A mixed surface is an awkward thing to bind: its hydrophobic patches need covering, while any charged or polar group buried along the way needs a new partner to replace water. This site on NADH-quinone oxidoreductase from Gammaproteobacteria posed that problem, with nonpolar strand residues lying among acids, bases and exposed backbone. Every structure and outcome here came from computational prediction, with no laboratory measurement behind it.

Target sequence: MVNNMTDLTAQEPAWQTRDHLDDPVIGELRNRFGPDAFTVQATRTGVPVVWIKREQLLEVGDFLKKLPKPYVMLFDLHGMDERLRTHREGLPAADFSVFYHLISIDRNRDIMLKVALAENDLHVPTFTKLFPNANWYERETWDLFGITFDGHPNLRRIMMPQTWKGHPLRKDLSGARYRILAV

Starting 65-residue minibinder: MNRLAENAVEMAEDIIEELKKNPENFSLRLYARKMIGMLRFLRQKFPGSGYDPAIDELIKILKSF

Modelled complex:
């Protein structure tokens, strides 16, 4: 890839970020899971981005669905290549991640959950039991990134042959995308 | 103030800025398509939010990539 980022990160101007600590959902998450259970990413947008351990994903998702004014809409689910991300200070180590964009109409707010994954350990539990429309997003993410979703109805049957034969990875889609995530 | 609309506008502006730098990036183009979907949803769900002209313009720009 040609490095179109000749505006290197060391030369970028200071930019405003938000820590999201005033979003009520952050306090609710901290009260339920403890302040050390996750990392809140500072971003340029008003959307909180919360890094969650793979093992807590389903419990956090269930919690958000059961809040007063709940997060009941899964708008997007997607993989990300974290390997070229340049603003990773304070974030969990990750080669890849899966993000989950959840919306609460009643709160008029959204939240992104992210799960960090190592390149040699690309799996998360399926989100389909909480949000059935995750089915299509998970298949897309598997196809593009080789991230498997444990317990997915179709992946479970395919995963055994694919794992045994090796899983074909898509071309690296990284590069400019990591700068969007830095904000 | 409509927080969802404001957030979506901010995200779309970030995506557009990055697409101007690297318009052939597959991941960015995929995000642009997903962001168009979000902007359309919010336009219909919250008409008159104060973001309608910005949403319409951002959709037009995102579609141009």
């Amino acid at each position: 890839m040609v490095n179109n980022m000749t505006d290197l990160t060391a030369q970028e101007p200071a930019w405003q970020t938000r820590d999201h600590l005033d979003d009520p959902v952050i306090g609710e998450l901290r009260n339920r899971f403890g302040p050390d259970a996750f990392t809140v990413q500072a971003t340029r947008t008003g959307v909180p981005v919360v890094w969650i351990k793979r093992e807590q994903l389903l419990e956090v998702g269930d919690f958000l669905k059961k809040l007063p004014k709940p997060y009941v809409m899964l708008f997007d689910l997607h993989g990300m290549d974290e390997r070229l991300r340049t603003h990773r200070e304070g974030l969990p180590a990750a080669d890849f991640s899966v993000f989950y964009h959840l919306i609460s109409i009643d709160r008029n707010r959204d939240i992104m959950l992210k799960v960090a994954l190592a390149e040699n350990d690309l799996h998360v539990p399926t989100f389909t039991k909480l949000f059935p429309n995750a089915n299509w997003y998970e298949r897309e993410t598997w196809d593009l990134f080789g991230i498997t979703f444990d317990g997915h109805p179709n992946l479970r049957r395919i995963m055994m042959p694919q794992t045994w034969k090796g899983h074909p990875l898509r071309k690296d889609l990284s590069g400019a995308r990591y700068r969007i995530l830095a904000v | 103030m409509n927080r969802l609309a404001e957030n979506a506008v901010e995200m779309a502006e970030d995506i557009i800025e990055e697409l101007k730098k690297n318009p052939e990036n597959f991941s960015l183009r995929l995000y642009a398509r997903k962001m168009i979907g979000m902007l359309r949803f919010l336009r219909q769900k919250f008409p008159g939010s104060g973001y309608d002209p910005a949403i319409d313009e951002l959709i037009k720009i995102l579609k141009s990539f």

My guess, going by the prediction, is that F46N weakened binding greatly. The binder's loop residue Phe46 had only grazed the target's Ile105 and Asn108, yet with Asn there the complex could not be placed reliably. So light a contact hardly explained the loss, though the ring may have supported the binder's own fold.

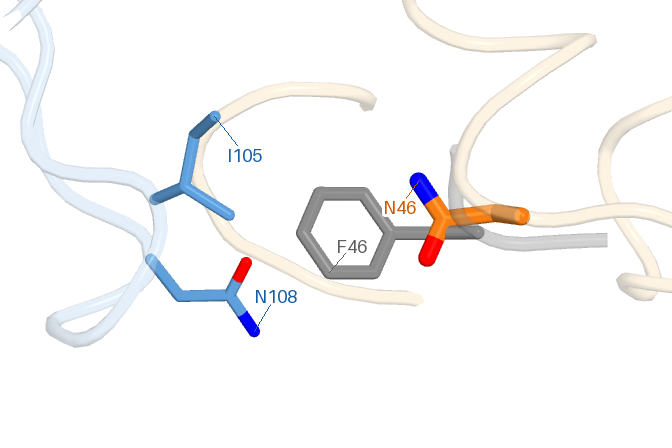
F46N beside target Ile105 and Asn108, with the old side chain gray, the new one orange and target residues blue. Each close-up shows one of several predicted models, with close polar atoms joined by dashes; the text counts only contacts that most of the models share.

Versus the running best, still the starting design, E18Y was predicted to be a much weaker binder. In helix 1, Glu18 had rested against target Ile180; Tyr kept that contact and added Leu8 and Ala176, while binder Asn2 lost its hydrogen bond to target Asn108. More packing did not mean a better predicted interface.

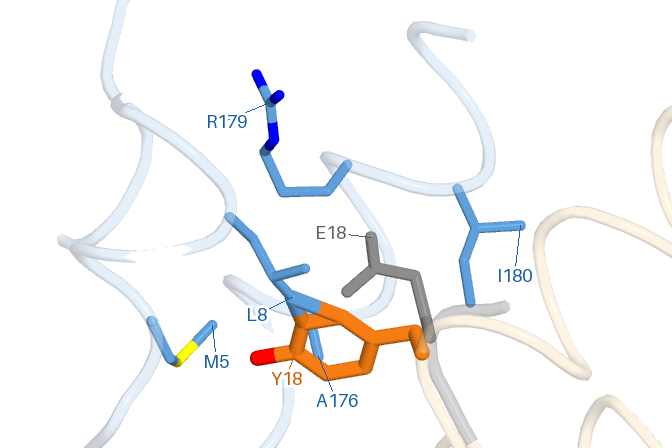
E18Y with target Leu8, Ala176 and Ile180.

Next came N2H/F26I/M38T, predicted to hurt binding badly. Binder Asn2 had hydrogen-bonded to target Asn108, and in helix 2, Phe26 had covered target Leu144 and Met38 had covered Phe75 and Ile103. No dependable pose emerged. Short, branched Thr may have suited the hydrophobic patch poorly, but the blame could not be divided.

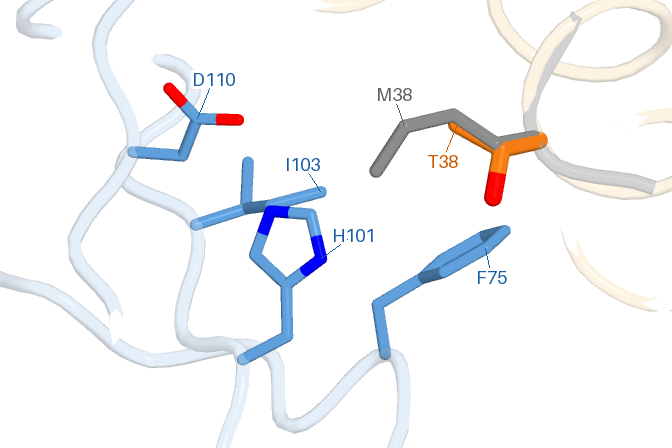
M38T overlaid on the earlier pose, near target Phe75, His101 and Ile103.

The model estimated that L4Q sharply diminished binding. Leu4, early in helix 1, had nestled among the target's Ile103, Asn108, Arg109 and Asp110, with its backbone bonded to Asn108. The Gln variant had no trustworthy pose, suggesting that this niche needed a nonpolar side chain.

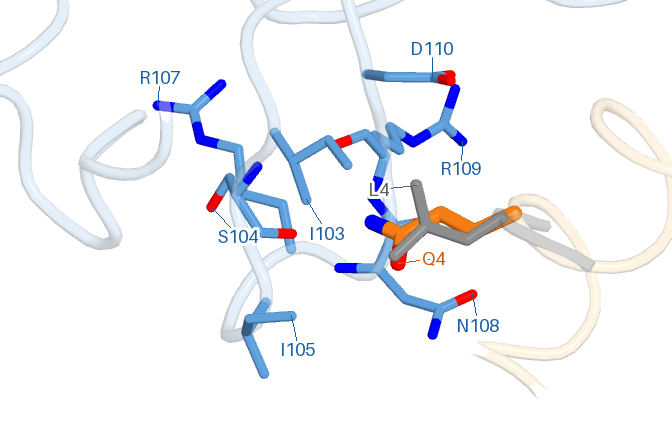
L4Q overlaid on the earlier pose, among target Ile103, Asn108, Arg109 and Asp110.

I would expect N2Y to have weakened binding severely. It removed the small amide that linked the binder's N-terminal loop to target Asn108, and the placement became uncertain. As with His earlier, a ring may have been a poor substitute for that hydrogen-bonding group.

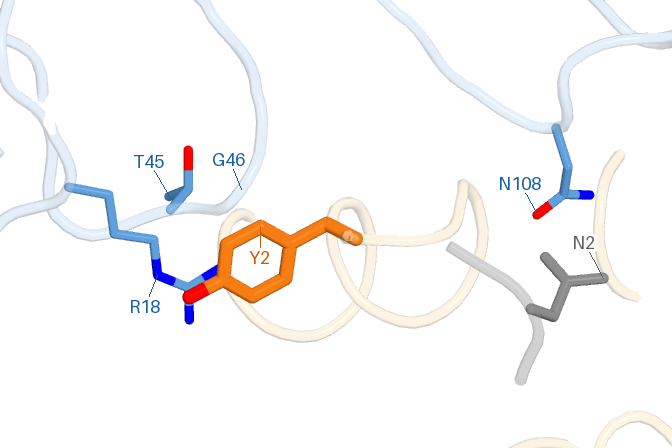
N2Y overlaid on the earlier pose, near target Arg18, Gly46 and Asn108.

Against the running best, D14S/Y31N/F46Y was modelled as far weaker. Binder Asp14 and Phe46 had made only glancing contacts, whereas Tyr31 in helix 2 had lain against target Phe99 and Arg177. Losing that ring was a plausible cost, but with several replacements and no reliable pose, the cause stayed open.

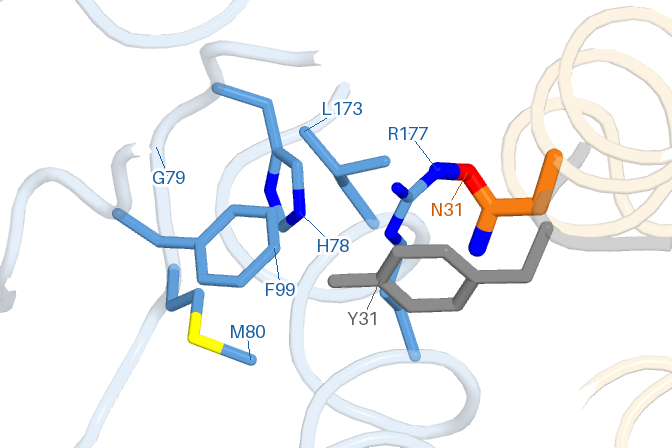
Y31N with target His78, Phe99 and Arg177.

Then there was F41Y, which was predicted to hurt binding greatly. Tyr occupied the same helix 2 spot as Phe, against target Met73 and Ile105, and binder Met1 even gained a backbone hydrogen bond to target Asn108. The contacts showed no obvious fault; I suspect the hydroxyl was costly to bury in such nonpolar surroundings.

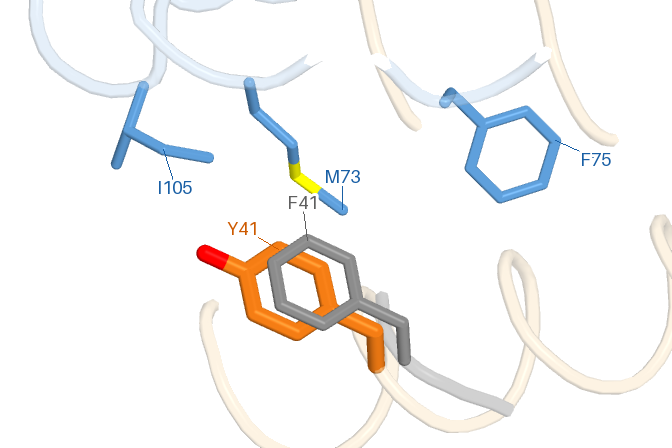
F41Y against target Met73, Phe75 and Ile105.

By the model's estimate, M1V/E18F/K21E greatly diminished binding. Binder Met1 had brushed target Asn108, Glu18 had touched target Ile180, and Lys21 had no lasting partner. The variant found no convincing pose. An aromatic at position 18 again accompanied a loss, although this time it was not isolated.

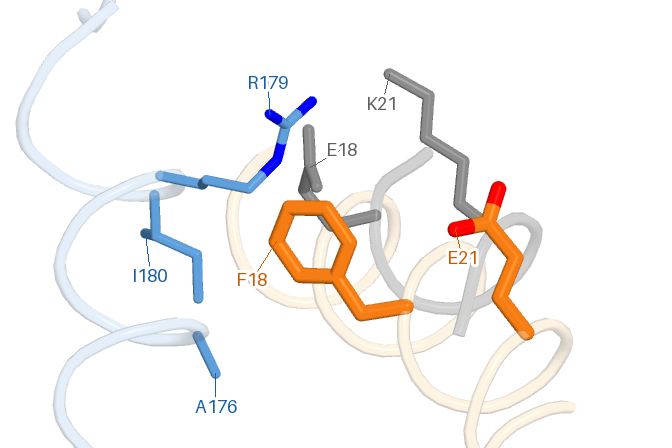
E18F and K21E near target Ala176, Arg179 and Ile180.

My reading of R3Q/D14K/F26Y is that it greatly weakened predicted binding. Binder Arg3 had lain along target Asn108 and Arg109, Asp14 near Arg44, and Phe26 on Leu144. Lys14 might have been repelled by the target's Arg44, but the pose was too uncertain to tell.

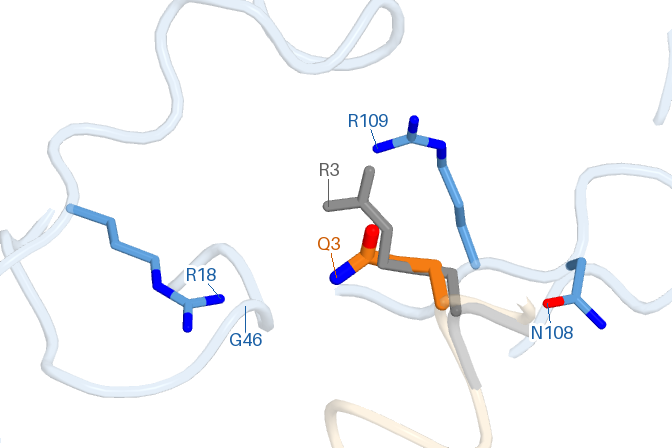
R3Q overlaid on the earlier pose, beside target Asn108 and Arg109.

Compared with the running best, R3V was expected to be about as good a binder. Val, at the start of helix 1, kept the backbone bond to target Asn108 and the packing on Asn108 and Arg109, without Arg's like-charge proximity. Binder Asn7 and Asp14 gained hydrogen bonds to target backbone while Asn2 lost its bond to Asn108, so the effects may have canceled. Arg3 stayed.

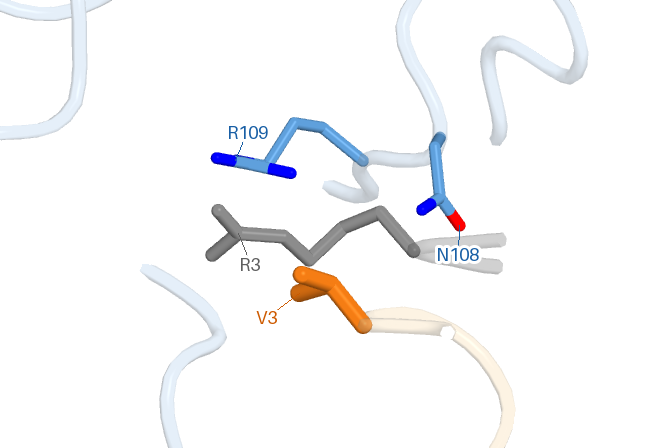
R3V beside target Asn108 and Arg109.

Now take N25D, which was predicted to help binding. In the loop between the binder's helices, Asn25 had hydrogen-bonded to the backbone of target Ser174; Asp gave that up and merely skimmed Arg177 and Tyr178. Direct contacts did not explain the gain, but a negative charge may have suited this stretch of target, which carries Lys171, Arg177 and Arg179. This became the running best.

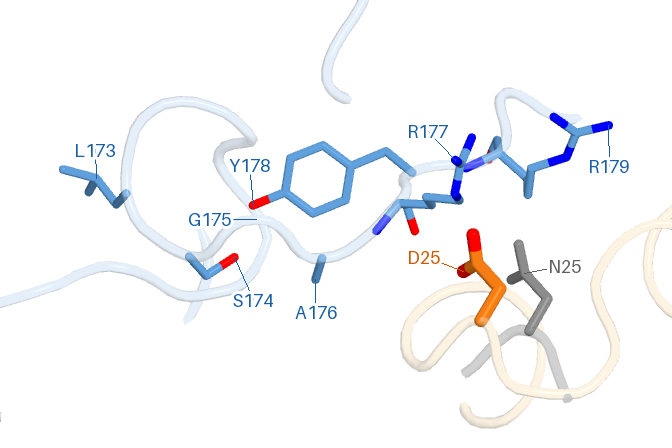
N25D near target Ser174, Arg177, Tyr178 and Arg179.

The model estimated that D14E/N22H/L30Y left binding about the same. As the pose shifted, binder position 14 traded its salt bridge with target Arg44 for packing on Trp15, Arg44, Leu181 and Ala182, plus a bond to the Ala182 backbone. Binder His22 reached target Arg177. Where Leu30 had touched target His78, Tyr30 also reached Leu144 and Leu169 and hydrogen-bonded to Glu140. The lost salt bridge may have offset these additions, and none was kept.

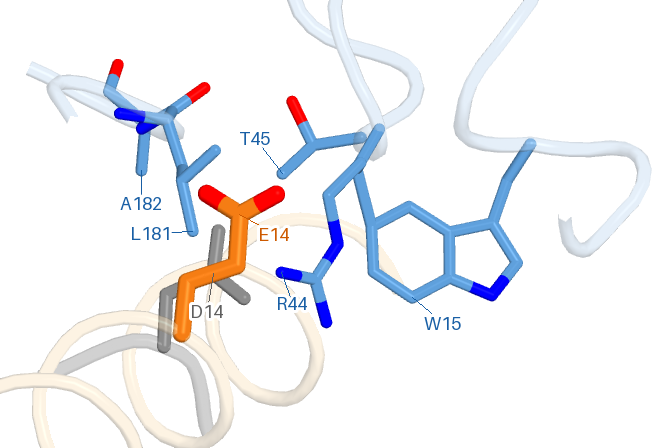
D14E with target Trp15, Arg44, Leu181 and Ala182.

I would expect K45R to have left binding essentially unchanged. At the end of helix 2, both side chains only brushed target Ile105, so a guanidinium group apparently had nothing extra to offer. Lys45 remained.

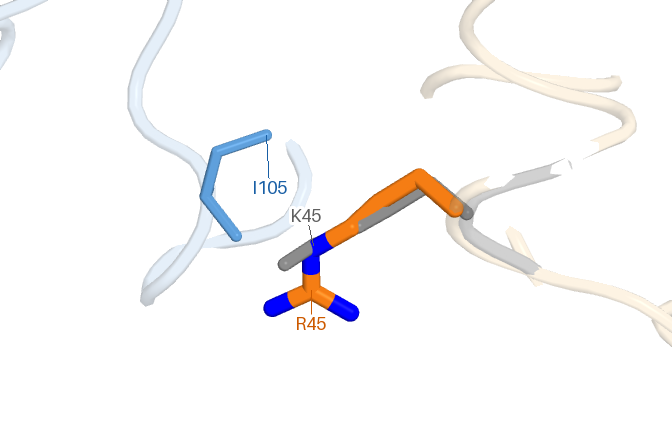
K45R near target Ile105.

Relative to the running best, D14E/N22S/M38H was computed to be the weaker binder. Glu14 preserved the salt bridge to target Arg44, and Ser22, like Asn, had no steady partner. His38 retained target Phe75 but exchanged Ile103 for His101. The pose shifted, and binder Asn2 lost its bond to target Asn108 as Met1 gained one. A polar imidazole on a hydrophobic patch was my main suspect, though an unproven one.

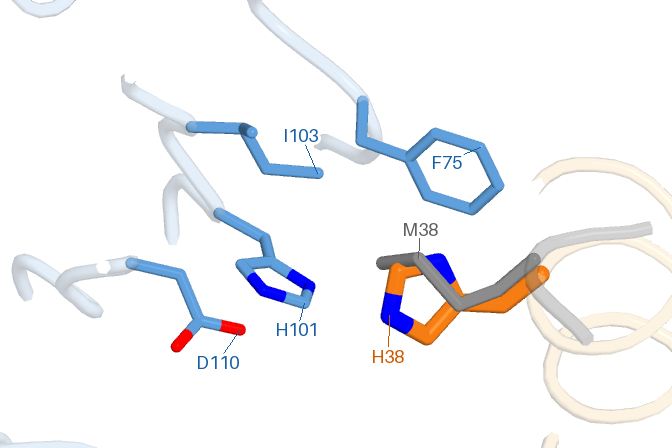
M38H with target Phe75, His101 and Ile103.

Consider N22H alone: it was predicted to make no real difference to binding. Neither residue held a contact from this binder loop, and binder Met11 slipped off target Val47 at no evident cost. It was not adopted.

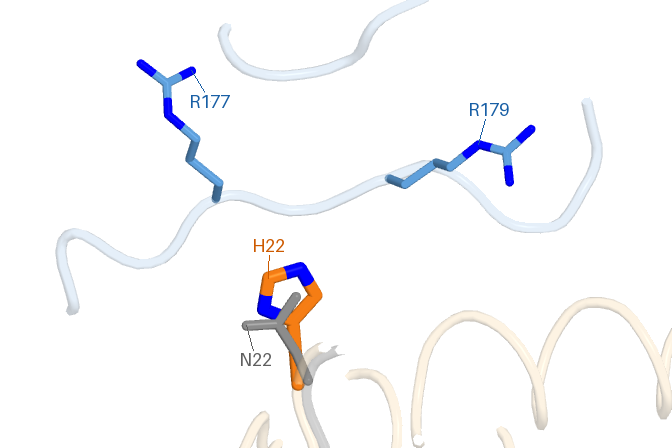
N22H near target Arg177 and Arg179.

By the model's reckoning, D14E alone did not appreciably change binding. Glu kept Asp's salt bridge from helix 1 to target Arg44 and added some packing there. Either acid seemed adequate, which pointed to the other replacements as the trouble in D14E/N22S/M38H. Asp14 stayed.

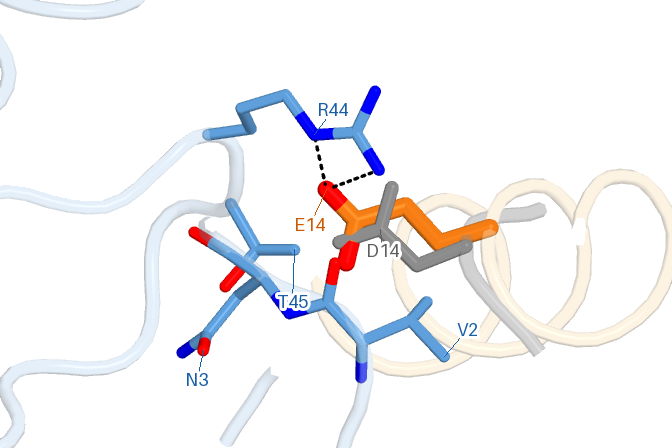
D14E beside target Arg44 and Thr45.

My guess from the prediction is that L30Y/G37R/M38L, all in helix 2, strengthened binding. Tyr30 again extended from target His78 to Leu144 and Leu169 and hydrogen-bonded to Glu140. Gly37 had scarcely touched target Phe75, whereas Arg lay against it and hydrogen-bonded to its backbone and to Tyr137. Leu38 stayed on target Phe75 and moved from Ile103 to His101, much as His had, but with a nonpolar side chain. Binder Lys34 also gained packing on target His78, and Lys45 on Ile105, while Met11 left His101.

No single replacement could take the credit, especially as Tyr30 had appeared earlier without a net gain. All three were carried into the new running best.

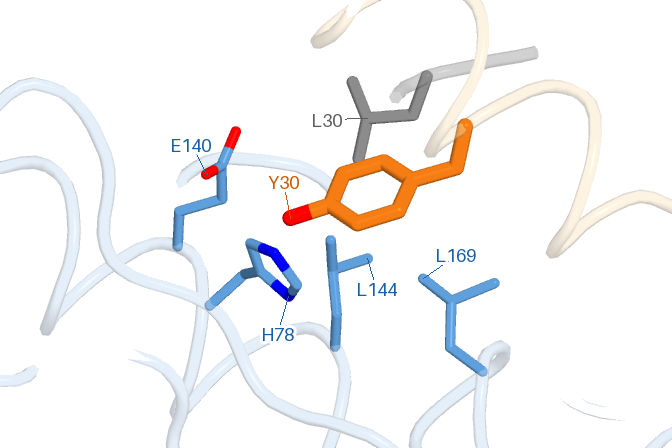
L30Y among target His78, Glu140, Leu144 and Leu169.

Versus that running best, E10Q/N22D/F46L was predicted to bind more weakly. Binder Glu10 had formed a salt bridge with target Arg18 and a hydrogen bond to the Gly46 backbone; neutral Gln kept only the packing on Thr45. Asp22 found no partner, and both Leu46 and Lys45 came away from target Ile105. A new salt bridge from binder Arg37 to target Asp76 apparently did not compensate, though the individual costs were not separated.

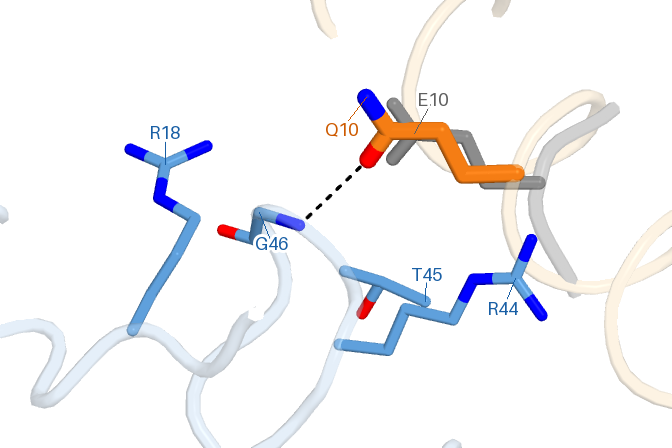
E10Q with target Arg18, Thr45 and Gly46.

The best design overall was therefore N25D/L30Y/G37R/M38L, with a confidently modelled interface and far better predicted binding than the start. In this complex, binder Asp25 formed a salt bridge with target Lys171, consistent with the electrostatic reading of that replacement.

Final sequence: MNRLAENAVEMAEDIIEELKKNPEDFSLRYYARKMIRLLRFLRQKFPGSGYDPAIDELIKILKSF

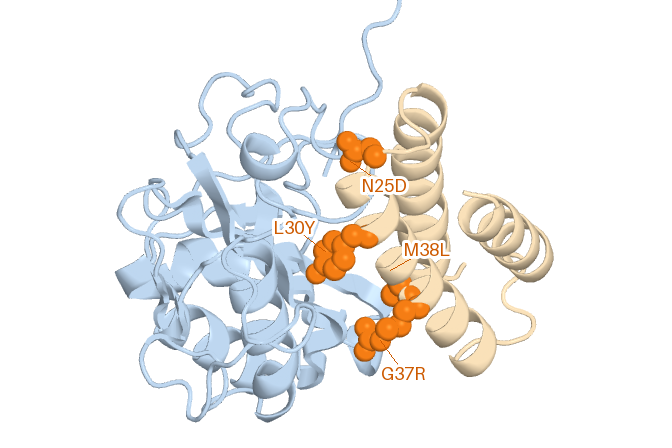
The final complex, with the target pale blue, the binder pale orange and side chains differing from the start as orange spheres.

For this target, the predictions favored nonpolar side chains on the hydrophobic strand residues: binder Leu4 against Ile103, Leu38 against Phe75 and His101, Phe41 against Met73 and Phe75, and Phe46 beside Ile105. Around these, they favored a small amide at binder position 2 for target Asn108, and acids at 10, 14 and 25 facing target Arg18, Arg44 and Lys171. Helix 2 did best combining packing with polar bonds, through Tyr30 to target Glu140, Lys34 to Asp76 and Glu140, and Arg37 to Tyr137 and the Phe75 backbone, although those contributions were never tested singly.

Binder positions 3, 22 and 45 tolerated Val, His and Arg respectively. The predictions argued against added polarity at 4, 41 and 46, against aromatic rings at 2 and 18, and, more tentatively, against polar residues at 38 or losing the charge at 10.